Interface edits in a nanobody against an MftR C-terminal domain protein

Target, an MftR C-terminal domain-containing protein from Thermomonosporaceae: MNDIKTRRLQARGRVPTAVHTALVDQLEQEIERKLLTPLSLLLDEGHAAGAVRLARRQLAADAQMWAAQLLGPDEELAVTLAHRLLAALYADGFEVPLSWWRTPLGRVIARRIGHPSADSVSRTVAGAMLGITRQGVQDLINRGKLARHPDGGVSVASVRERINRTWLQDSHEAAGCGH

Starting nanobody: QVQLVESGGGLVQAGGSLRLSCAASGRIFDLLSRGWFRQAPGKEREIVGAIRGLGGTTYYADSVRGRVTISRDYAQNTVYLQMNSLKPEDTAVYYCAAPSKLFVKDYYEESAYAYWGQGTQVTVSS

A model of the two together, with the target as the first chain:
């Protein structure tokens, strides 16, 4: 009871403002770069250009709401929104640099979804998702804290499970939550 | 939960046409790829065709190329398999399938698919 109650209270409003703000900034930047700017370059006349300008003005408010939903306590809403954002921003496939996993959006995706295209990843990618080195991943495997996938890689399900366990512990114990 | 339901199977004469439907329930199925597979008596299950979740690119097996078309209705979360110029060798149970991942490189491979319908029988008489 008390542990569940504490988690609910933390999930409701304990996300640091800096984490929320960084996620908003990334969402605005990604949507502008991948969607709105390209449309503006193609649709610069009449009613179509006006629609793009309206969408751009609405983006700031929408990004605030989306960040709150992605970081908030409603798991189903967060997962659904995360999938729709991935679909919009990565329509031709999910190819990201390792550093992407440390971005605000990358951390949300790793926590809420894991990996959107694979059930198994290399130790290097698992390390990026967890924020540790490749050797740190191997150490966790050796200690039974991460599982291998049947295909020989690292199980994404086990990586996601560990991310969520650590996130809940950090959120429960207060401020120490990194970015 | 995630469910796929095929419909539209039945008996049709050779040379005829039939449209199969795959209705999906679940919040993200409108974003997922969908595949159509079939299994004739005594044979292994084989792909008929697939449609990529994003972008709508289609793939068709050589045995049906030119005779089938896959289309999608996002609003109804339904994928269709239109089959024309049907032959007795098209007789099979037809399955709809979807992957568990949003991004799937090999959406034409059975191994990419995690969710399967119950199947619908198509019988083509000579």
């Amino acid at each position: 009871m008390n542990d569940i109650k504490t988690r609910r209270l933390q999930a409701r409003g304990r996300v640091p403002t800096a984490v929320h703000t960084a996620l908003v900034d990334q969402l605005e930047q990604e949507i502008e770069r991948k969607l709105l700017t390209p449309l503006s370059l193609l649709l610069d006349e009449g009613h179509a250009a006006g629609a793009v300008r309206l969408a751009r003005r609405q983006l700031a408010a929408d990004a605030q709401m989306w960040a709150a939903q992605l970081l908030g306590p409603d798991e189903e809403l967060a997962v659904t929104l995360a999938h729709r954002l991935l679909a919009a921003l990565y329509a031709d496939g999910f190819e990201v640099p390792l550093s992407w996993w440390r971005t605000p959006l990358g951390r949300v995706i790793a926590r809420r979804i894991g990996h959107p295209s694979a059930d198994s990843v290399s130790r290097t990618v698992a390390g990026a998702m967890l924020g540790i080195t490749r050797q740190g991943v191997q150490d966790l495997i050796n200690r039974g804290k991460l599982a291998r996938h049947p295909d020989g890689g690292v199980s994404v399900a086990s990586v996601r499970e560990r991310i969520n366990r650590t996130w809940l512990q950090d959120s429960h114990e207060a401020a120490g939550c990194g970015h | 939960q995630v469910q796929l339901v095929e419909s539209g199977g039945g008996l049709v004469q050779a040379g005829g046409s039939l449209r199969l439907s795959c209705a999906a329930s679940g919040r993200i199925f409108d974003l997922l790829s969908r595949g159509w597979f079939r299994q004739a008596p005594g044979k292994e299950r084989e792909i008929v065709g697939a449609i990529r979740g994003l972008g709508g690119t289609t793939y068709y097996a050589d045995s049906v190329r030119g005779r089938v078309t896959i289309s999608r209705d996002y609003a109804q979360n339904t994928v269709y398999l239109q089959m024309n110029s049907l032959k007795p060798e098209d007789t099979a149970v037809y399955y709809c399938a979807a992957p568990s991942k949003l991004f799937v490189k090999d959406y034409y491979e059975e191994s990419a698919y995690a969710y399967w319908g119950q199947g619908t029988q198509v019988t083509v008489s000579s």

The site comprised a target helix bearing Thr80, His83, Arg84, Leu86 and Ala87, and target loops at Tyr90 to Phe94 and His115 to Asp119. Nanobody CDR1 lay along the helix, CDR2 met target Ala87 and Ala91, and CDR3 spanned the helix and both loops. All structures and changes in binding described here were predicted, not measured. Residues are numbered sequentially along each chain, without an antibody scheme. Each variant was made from the parent, the best design up to that point.

The L31R/L102V/F103Y mutations severely compromised predicted affinity. In CDR1, Leu31 had rested against target His83, Arg84 and Ala87, whereas Arg31 made no stable contact and nanobody Phe29 took over that surface. In CDR3, Val102 kept target His83 but lost Leu86 and Ala87. Tyr103 added hydrogen bonds to the backbone of target Leu86 and Tyr90, but positions 102 and 103 both lost their main-chain bonds to target Pro116, which may have outweighed that gain.

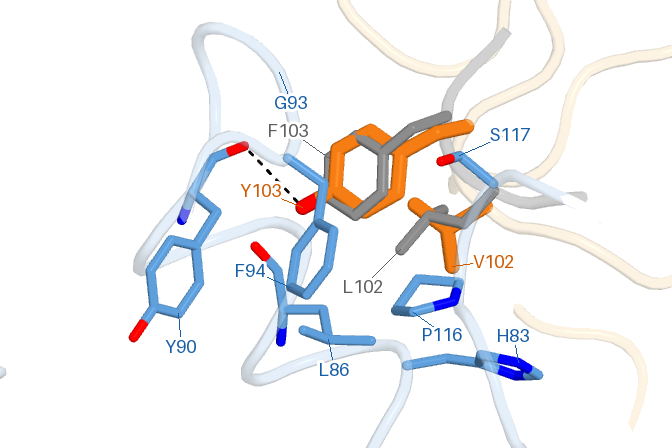
F103Y and L102V near target His83, Leu86, Tyr90 and Pro116, with old side chains in gray, new ones in orange and target residues in blue. Only one of the repeated predictions is pictured each time, with dashes for its possible hydrogen bonds; only those that persist from model to model count as bonds in the text.

Against the parent, the L54N/F103L variant lost heavily on predicted affinity. It could not be placed reliably on the target. Leu54 in CDR2 had covered target Ala87 and Ala91, whose methyl groups offer little to a polar amide. Phe103 had lain among target Leu86, Tyr90, Phe94, Pro116 and Ser117, a space that leucine would probably fill less well.

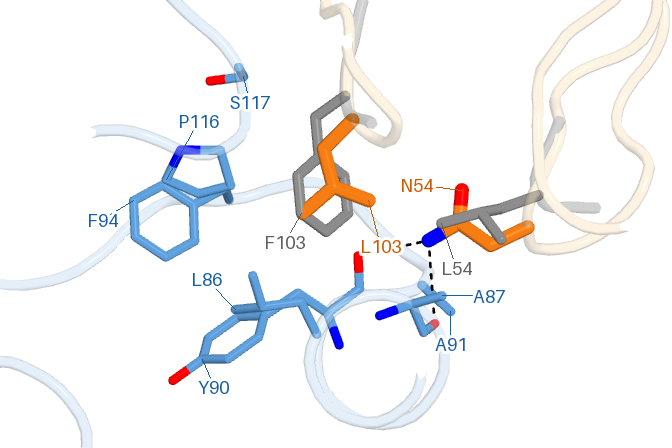
F103L and L54N with target Leu86, Ala87, Tyr90, Ala91 and Phe94.

What D30N/L54F/K101R did to modelled binding was reduce it sharply. No dependable complex emerged. Asn30 removed the charge with which Asp30 had paired with target Arg84, and Phe54 added bulk. Lys101 in CDR3 had formed a salt bridge with target Asp119 and hydrogen bonds to the backbone of His115 and Ala118. Arginine kept the charge, but its broader tip may not have fitted that arrangement.

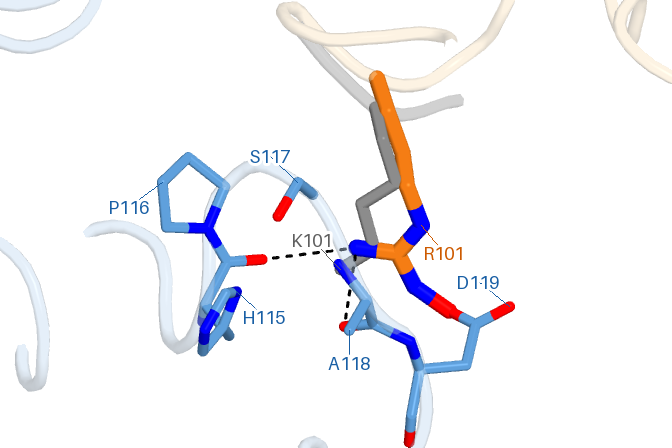
K101R beside target His115 through Asp119.

The I28V/L31F/F103L mutations greatly weakened predicted affinity. The binding geometry was left uncertain. Valine shortened Ile28, which had touched target His83, while Phe31 enlarged a side chain facing the helix. The ring at nanobody position 103 was again removed, a possible common cause with the earlier F103L variant.

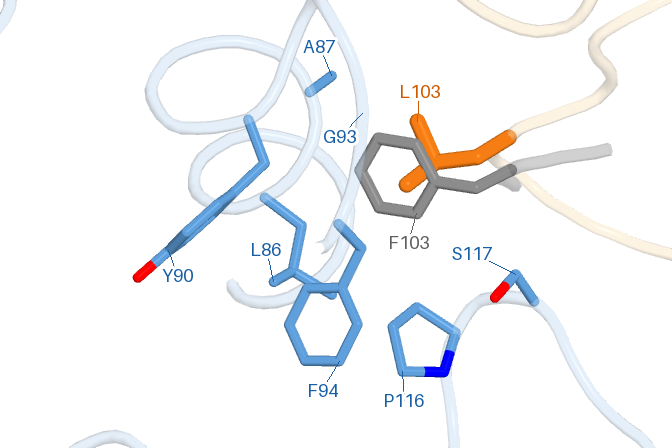
F103L among target Leu86, Tyr90, Phe94 and Pro116.

The D30L/F103W variant lost to the parent on computed affinity. Leu30 gave up the salt bridge to target Arg84 and found no replacement. Trp103 retained the contacts of phenylalanine and also reached target Asp92, while nanobody Ile28 gained target Glu76 and Val79. The missing charge pair was the more evident cost, although tryptophan was not tested alone.

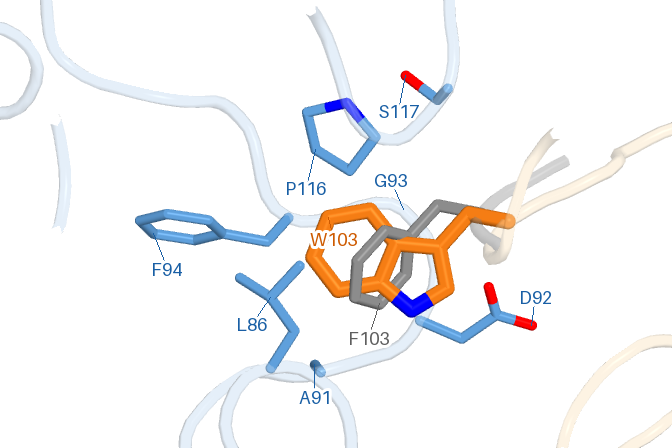
F103W with target Leu86, Asp92, Phe94 and Pro116.

The effect of I28V/D30G on predicted binding was to reduce it. Val28 no longer held target His83, and Gly30 had no side chain to pair with target Arg84. A new contact between nanobody Arg27 and target Glu76 apparently did not compensate for this looser hold on the helix.

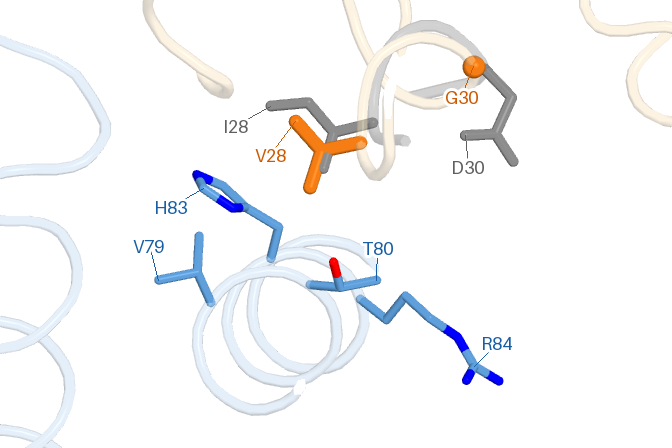
I28V and D30G opposite target Val79, Thr80, His83 and Arg84.

The R27T/K101E/F103Y mutations markedly compromised predicted affinity. The model settled on no trustworthy arrangement. Arg27 in CDR1 had touched target Thr80 and formed a backbone hydrogen bond with Arg84. The likelier liability was Glu101, which put a negative charge where lysine had paired with target Asp119.

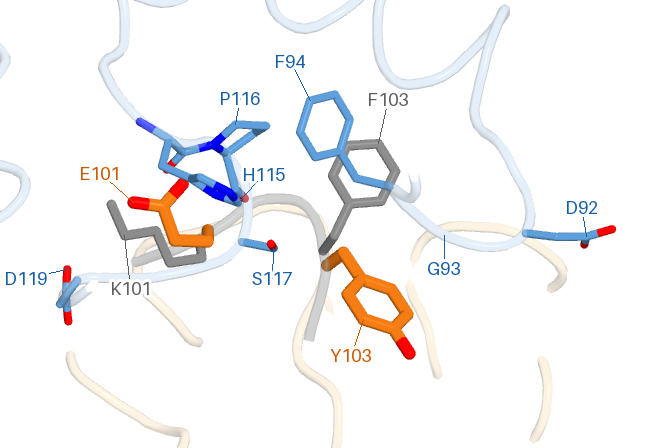
F103Y and K101E near target Phe94, Pro116 and Asp119, with the variant overlaid on the earlier design's pose.

Against the parent, the L32F/F103Y/A112S variant won on predicted affinity. Leu32 in CDR1 had made no stable contact, but Phe32 reached target His83, which nanobody Leu31 relinquished. Tyr103 kept the contacts of phenylalanine, including the main-chain bond to target Pro116, and added Gly93 and hydrogen bonds to the backbone of Leu86 and Tyr90. Its hydroxyl plausibly satisfied polar groups bordering a hydrophobic pocket. Position 112 in CDR3 stayed off the interface. The contributions were not separated, and all three edits entered the new parent.

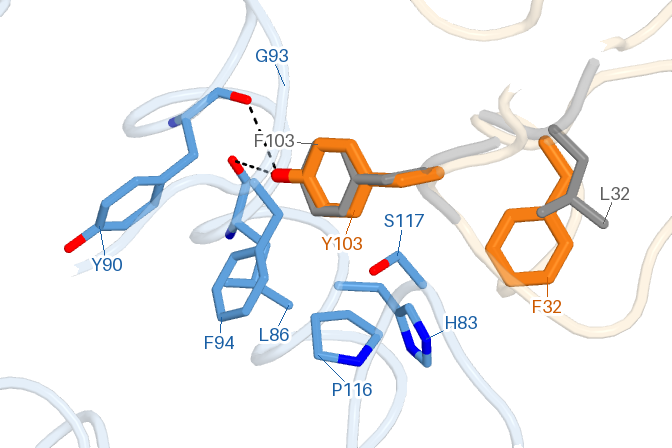
F103Y and L32F with target His83, Leu86, Tyr90, Gly93 and Phe94.

What D30S/L102P did to modelled binding was cut it steeply. No reliable structure of the complex resulted. Ser30 lacked the charge to pair with target Arg84. Leu102 had nestled against target His83, Leu86 and Ala87 and shared a main-chain hydrogen bond with Pro116. Proline has less reach and no amide hydrogen, so it may have disrupted both interactions.

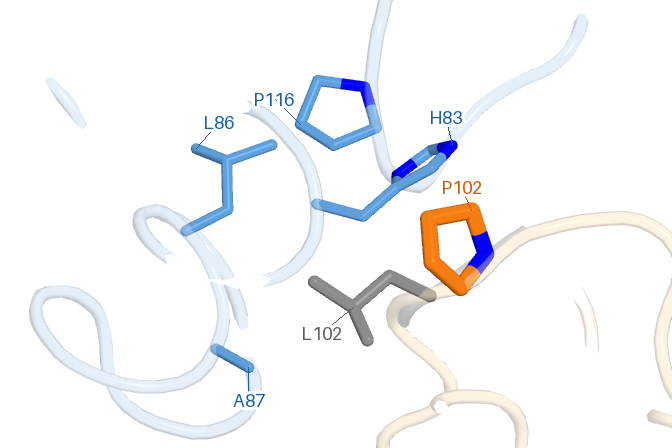
L102P beside target His83, Leu86, Ala87 and Pro116.

The R27G/Y103L mutations strongly lowered predicted affinity. Arg27 had no persistent contact in this parent, and neither did glycine. Leu103 kept target Phe94, Pro116 and Ser117 but lost Leu86, Tyr90 and Gly93, along with the added hydrogen bonds. This suggested that the aromatic ring was needed to span the pocket, although Gly27 could also have loosened CDR1.

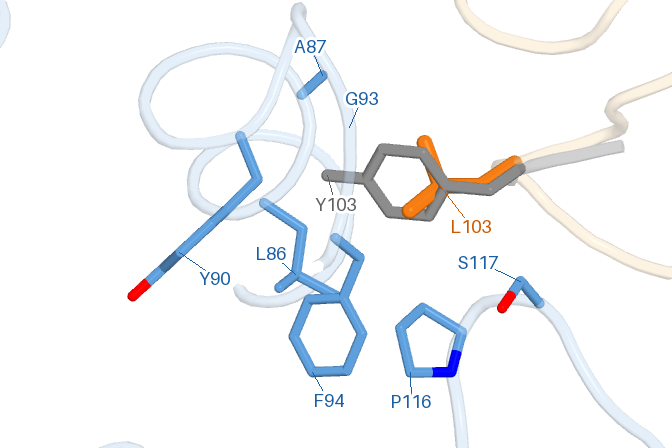
Y103L with target Leu86, Tyr90, Gly93, Phe94 and Pro116.

The I28Q/L31Y variant roughly tied with the parent on computed affinity. Ile28 had by now lost stable contact, and Gln28 only grazed target Val79, Thr80 and His83. Tyr31 kept leucine's contact with target Arg84 and added Ala87. A large residue could thus be accommodated at position 31, but neither edit was carried forward.

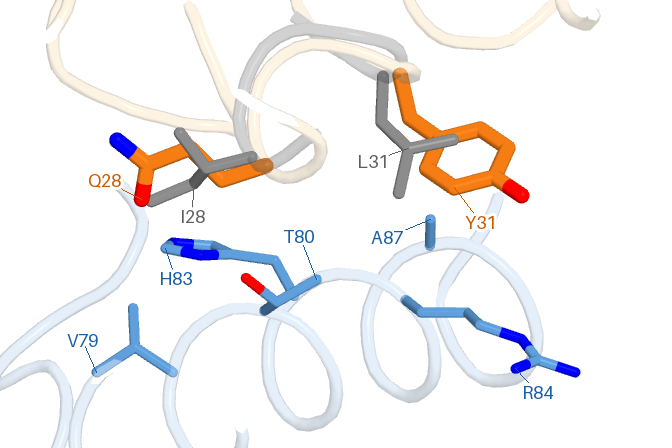
L31Y and I28Q along target Val79, Thr80, His83, Arg84 and Ala87.

The effect of I28V/Y103S on predicted binding was a large reduction. The variant's position on the target was unresolved. Since Ile28 had no lasting contact to lose, Ser103 was the more probable cause. It kept a hydroxyl but lacked the ring that had carried that group to the backbone of target Leu86 and Tyr90.

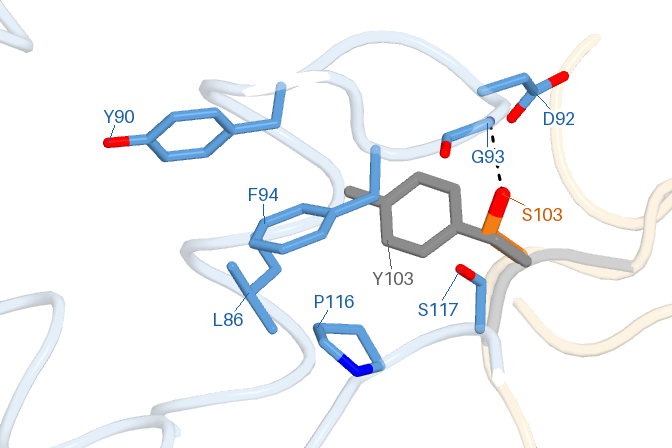
Y103S among target Leu86, Tyr90, Phe94 and Pro116.

The I28S/K101D mutations severely compromised modelled affinity. No credible binding mode was found. Ser28 replaced a side chain that was not engaged, whereas Asp101 substituted a short acid for the lysine anchored in the target loop from His115 to Asp119. Repulsion from target Asp119 was a plausible explanation.

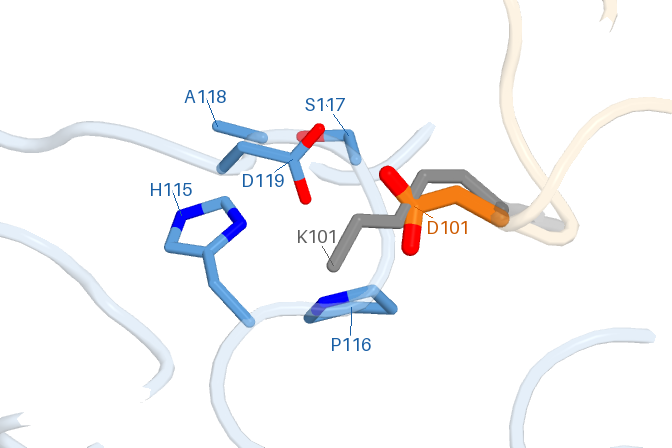
K101D near target His115 through Asp119, with the variant overlaid on the earlier design's pose.

Against the parent, the I28E/L31E/K101G variant lost by a wide margin on predicted affinity. Its placement was again unreliable. Gly101 removed the amine that had bound target Asp119 and the neighboring backbone. Glu28 and Glu31 brought charge toward a partly nonpolar helix face, and any attraction to target Arg84, which Leu31 had touched, was apparently insufficient.

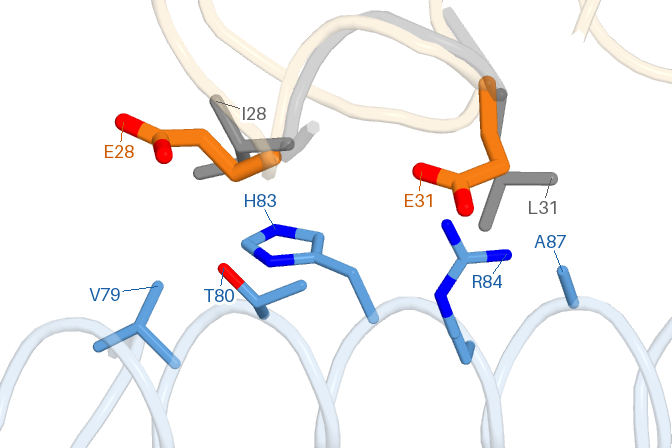
L31E and I28E near target Thr80, His83, Arg84 and Ala87, with the variant overlaid on the earlier design's pose.

What D30E/L31V did to predicted binding was improve it. Glu30 preserved the salt bridge to target Arg84 with a longer side chain. Where Leu31 had touched only that arginine, Val31 sat against target His83 and Ala87, perhaps letting CDR1 settle more closely on the helix. Nanobody Tyr103 lost its contact with target Gly93. Neither edit was tested alone, and both passed into the new parent.

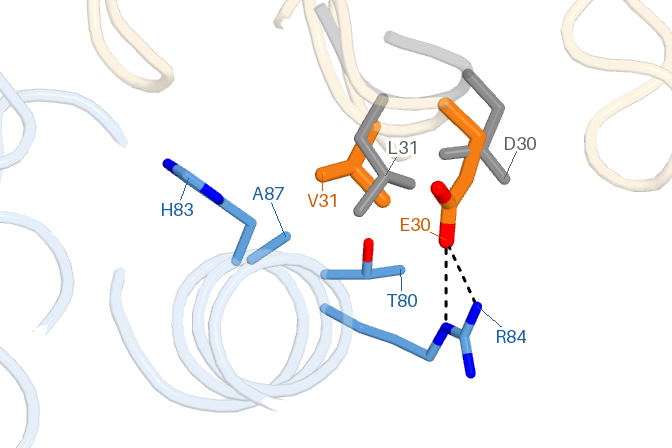
L31V and D30E with target Thr80, His83, Arg84 and Ala87.

The F32L/L102F mutations greatly compromised computed affinity. They yielded no well-defined complex. Leu32 gave up the ring that had reached target His83, and Phe102 may have been too bulky for leucine's place against target His83, Leu86 and Ala87. Both edits affected contacts with the same histidine, so their effects could not be distinguished.

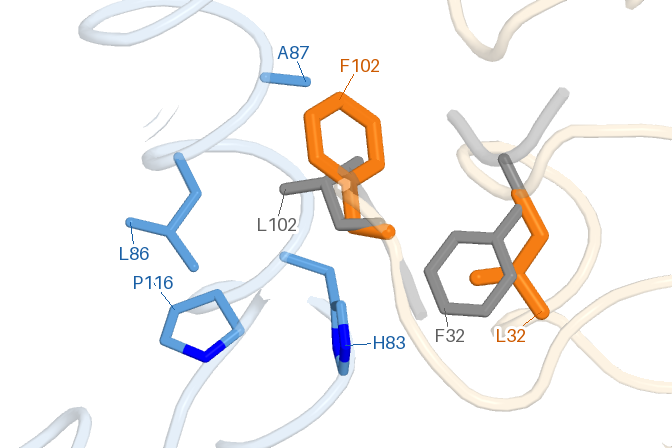
L102F and F32L around target His83, Leu86, Ala87 and Pro116.

Against the parent, the G26P/L54P variant won by a wide margin on predicted affinity. Gly26 in CDR1 had made no stable contact, and Pro26 only brushed target Glu76. Pro54 covered target Ala87 and Ala91, where leucine had retained only Ala87. CDR1 also rearranged: Phe29 left target Val79, Thr80 and His83, while Arg27 gained Thr80 and Ile28 gained Val79 and Thr80. These modest changes did not fully explain the size of the gain, which may have come from proline stiffening either loop. Both edits were kept.

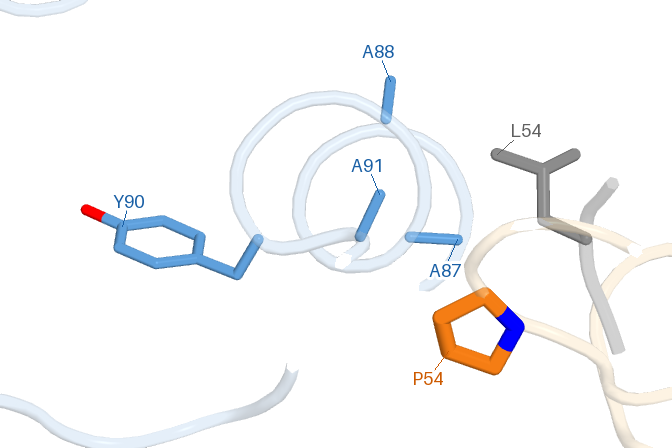
L54P beside target Ala87, Ala88, Tyr90 and Ala91.

This variant was the best design overall, carrying G26P/D30E/L31V/L32F/L54P/F103Y/A112S. It was predicted to bind far better than the starting nanobody, and its interface was modelled with confidence.

Final nanobody: QVQLVESGGGLVQAGGSLRLSCAASPRIFEVFSRGWFRQAPGKEREIVGAIRGPGGTTYYADSVRGRVTISRDYAQNTVYLQMNSLKPEDTAVYYCAAPSKLYVKDYYEESSYAYWGQGTQVTVSS

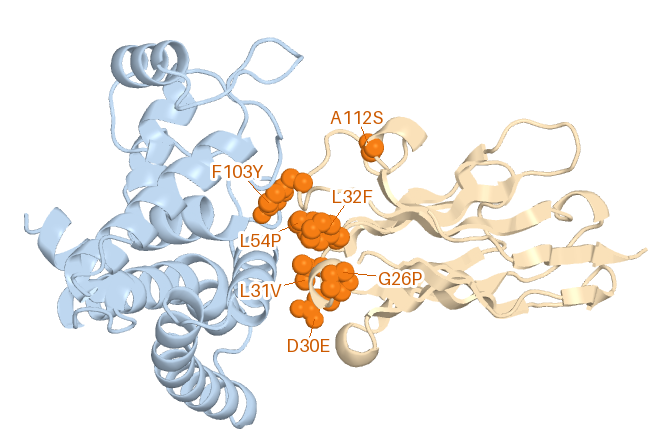
The whole final complex, with the target in pale blue, the nanobody in pale orange and side chains that differ from the start as orange spheres.

The predictions favored a CDR3 anchor of three adjacent residues. Lys101 bound target Asp119 and the backbone of His115 and Ala118. Leu102 fitted against target His83, Leu86 and Ala87, and it and Tyr103 both made main-chain bonds to Pro116. Position 103 called for an aromatic ring beside target Tyr90 and Phe94, with tyrosine adding hydrogen bonds to the target backbone.

Along the helix, the predictions favored an acid at nanobody position 30 for target Arg84, nonpolar Val31 and Phe32 around target His83, and Arg27 and Ile28 near target Thr80. In CDR2, compact Pro54 suited target Ala87 and Ala91, while the unedited Arg52 hydrogen-bonded to the backbone of target Ala91 and Asp92. Pro26 accompanied the largest predicted gain despite little direct contact.

Predicted binding fell in every variant that replaced Lys101 or Leu102, removed the ring at 103 or the acid at 30, charged position 31, or put asparagine or phenylalanine at 54. The predictions therefore favored avoiding those changes, although every variant combined edits and the preference at any single position remained an inference.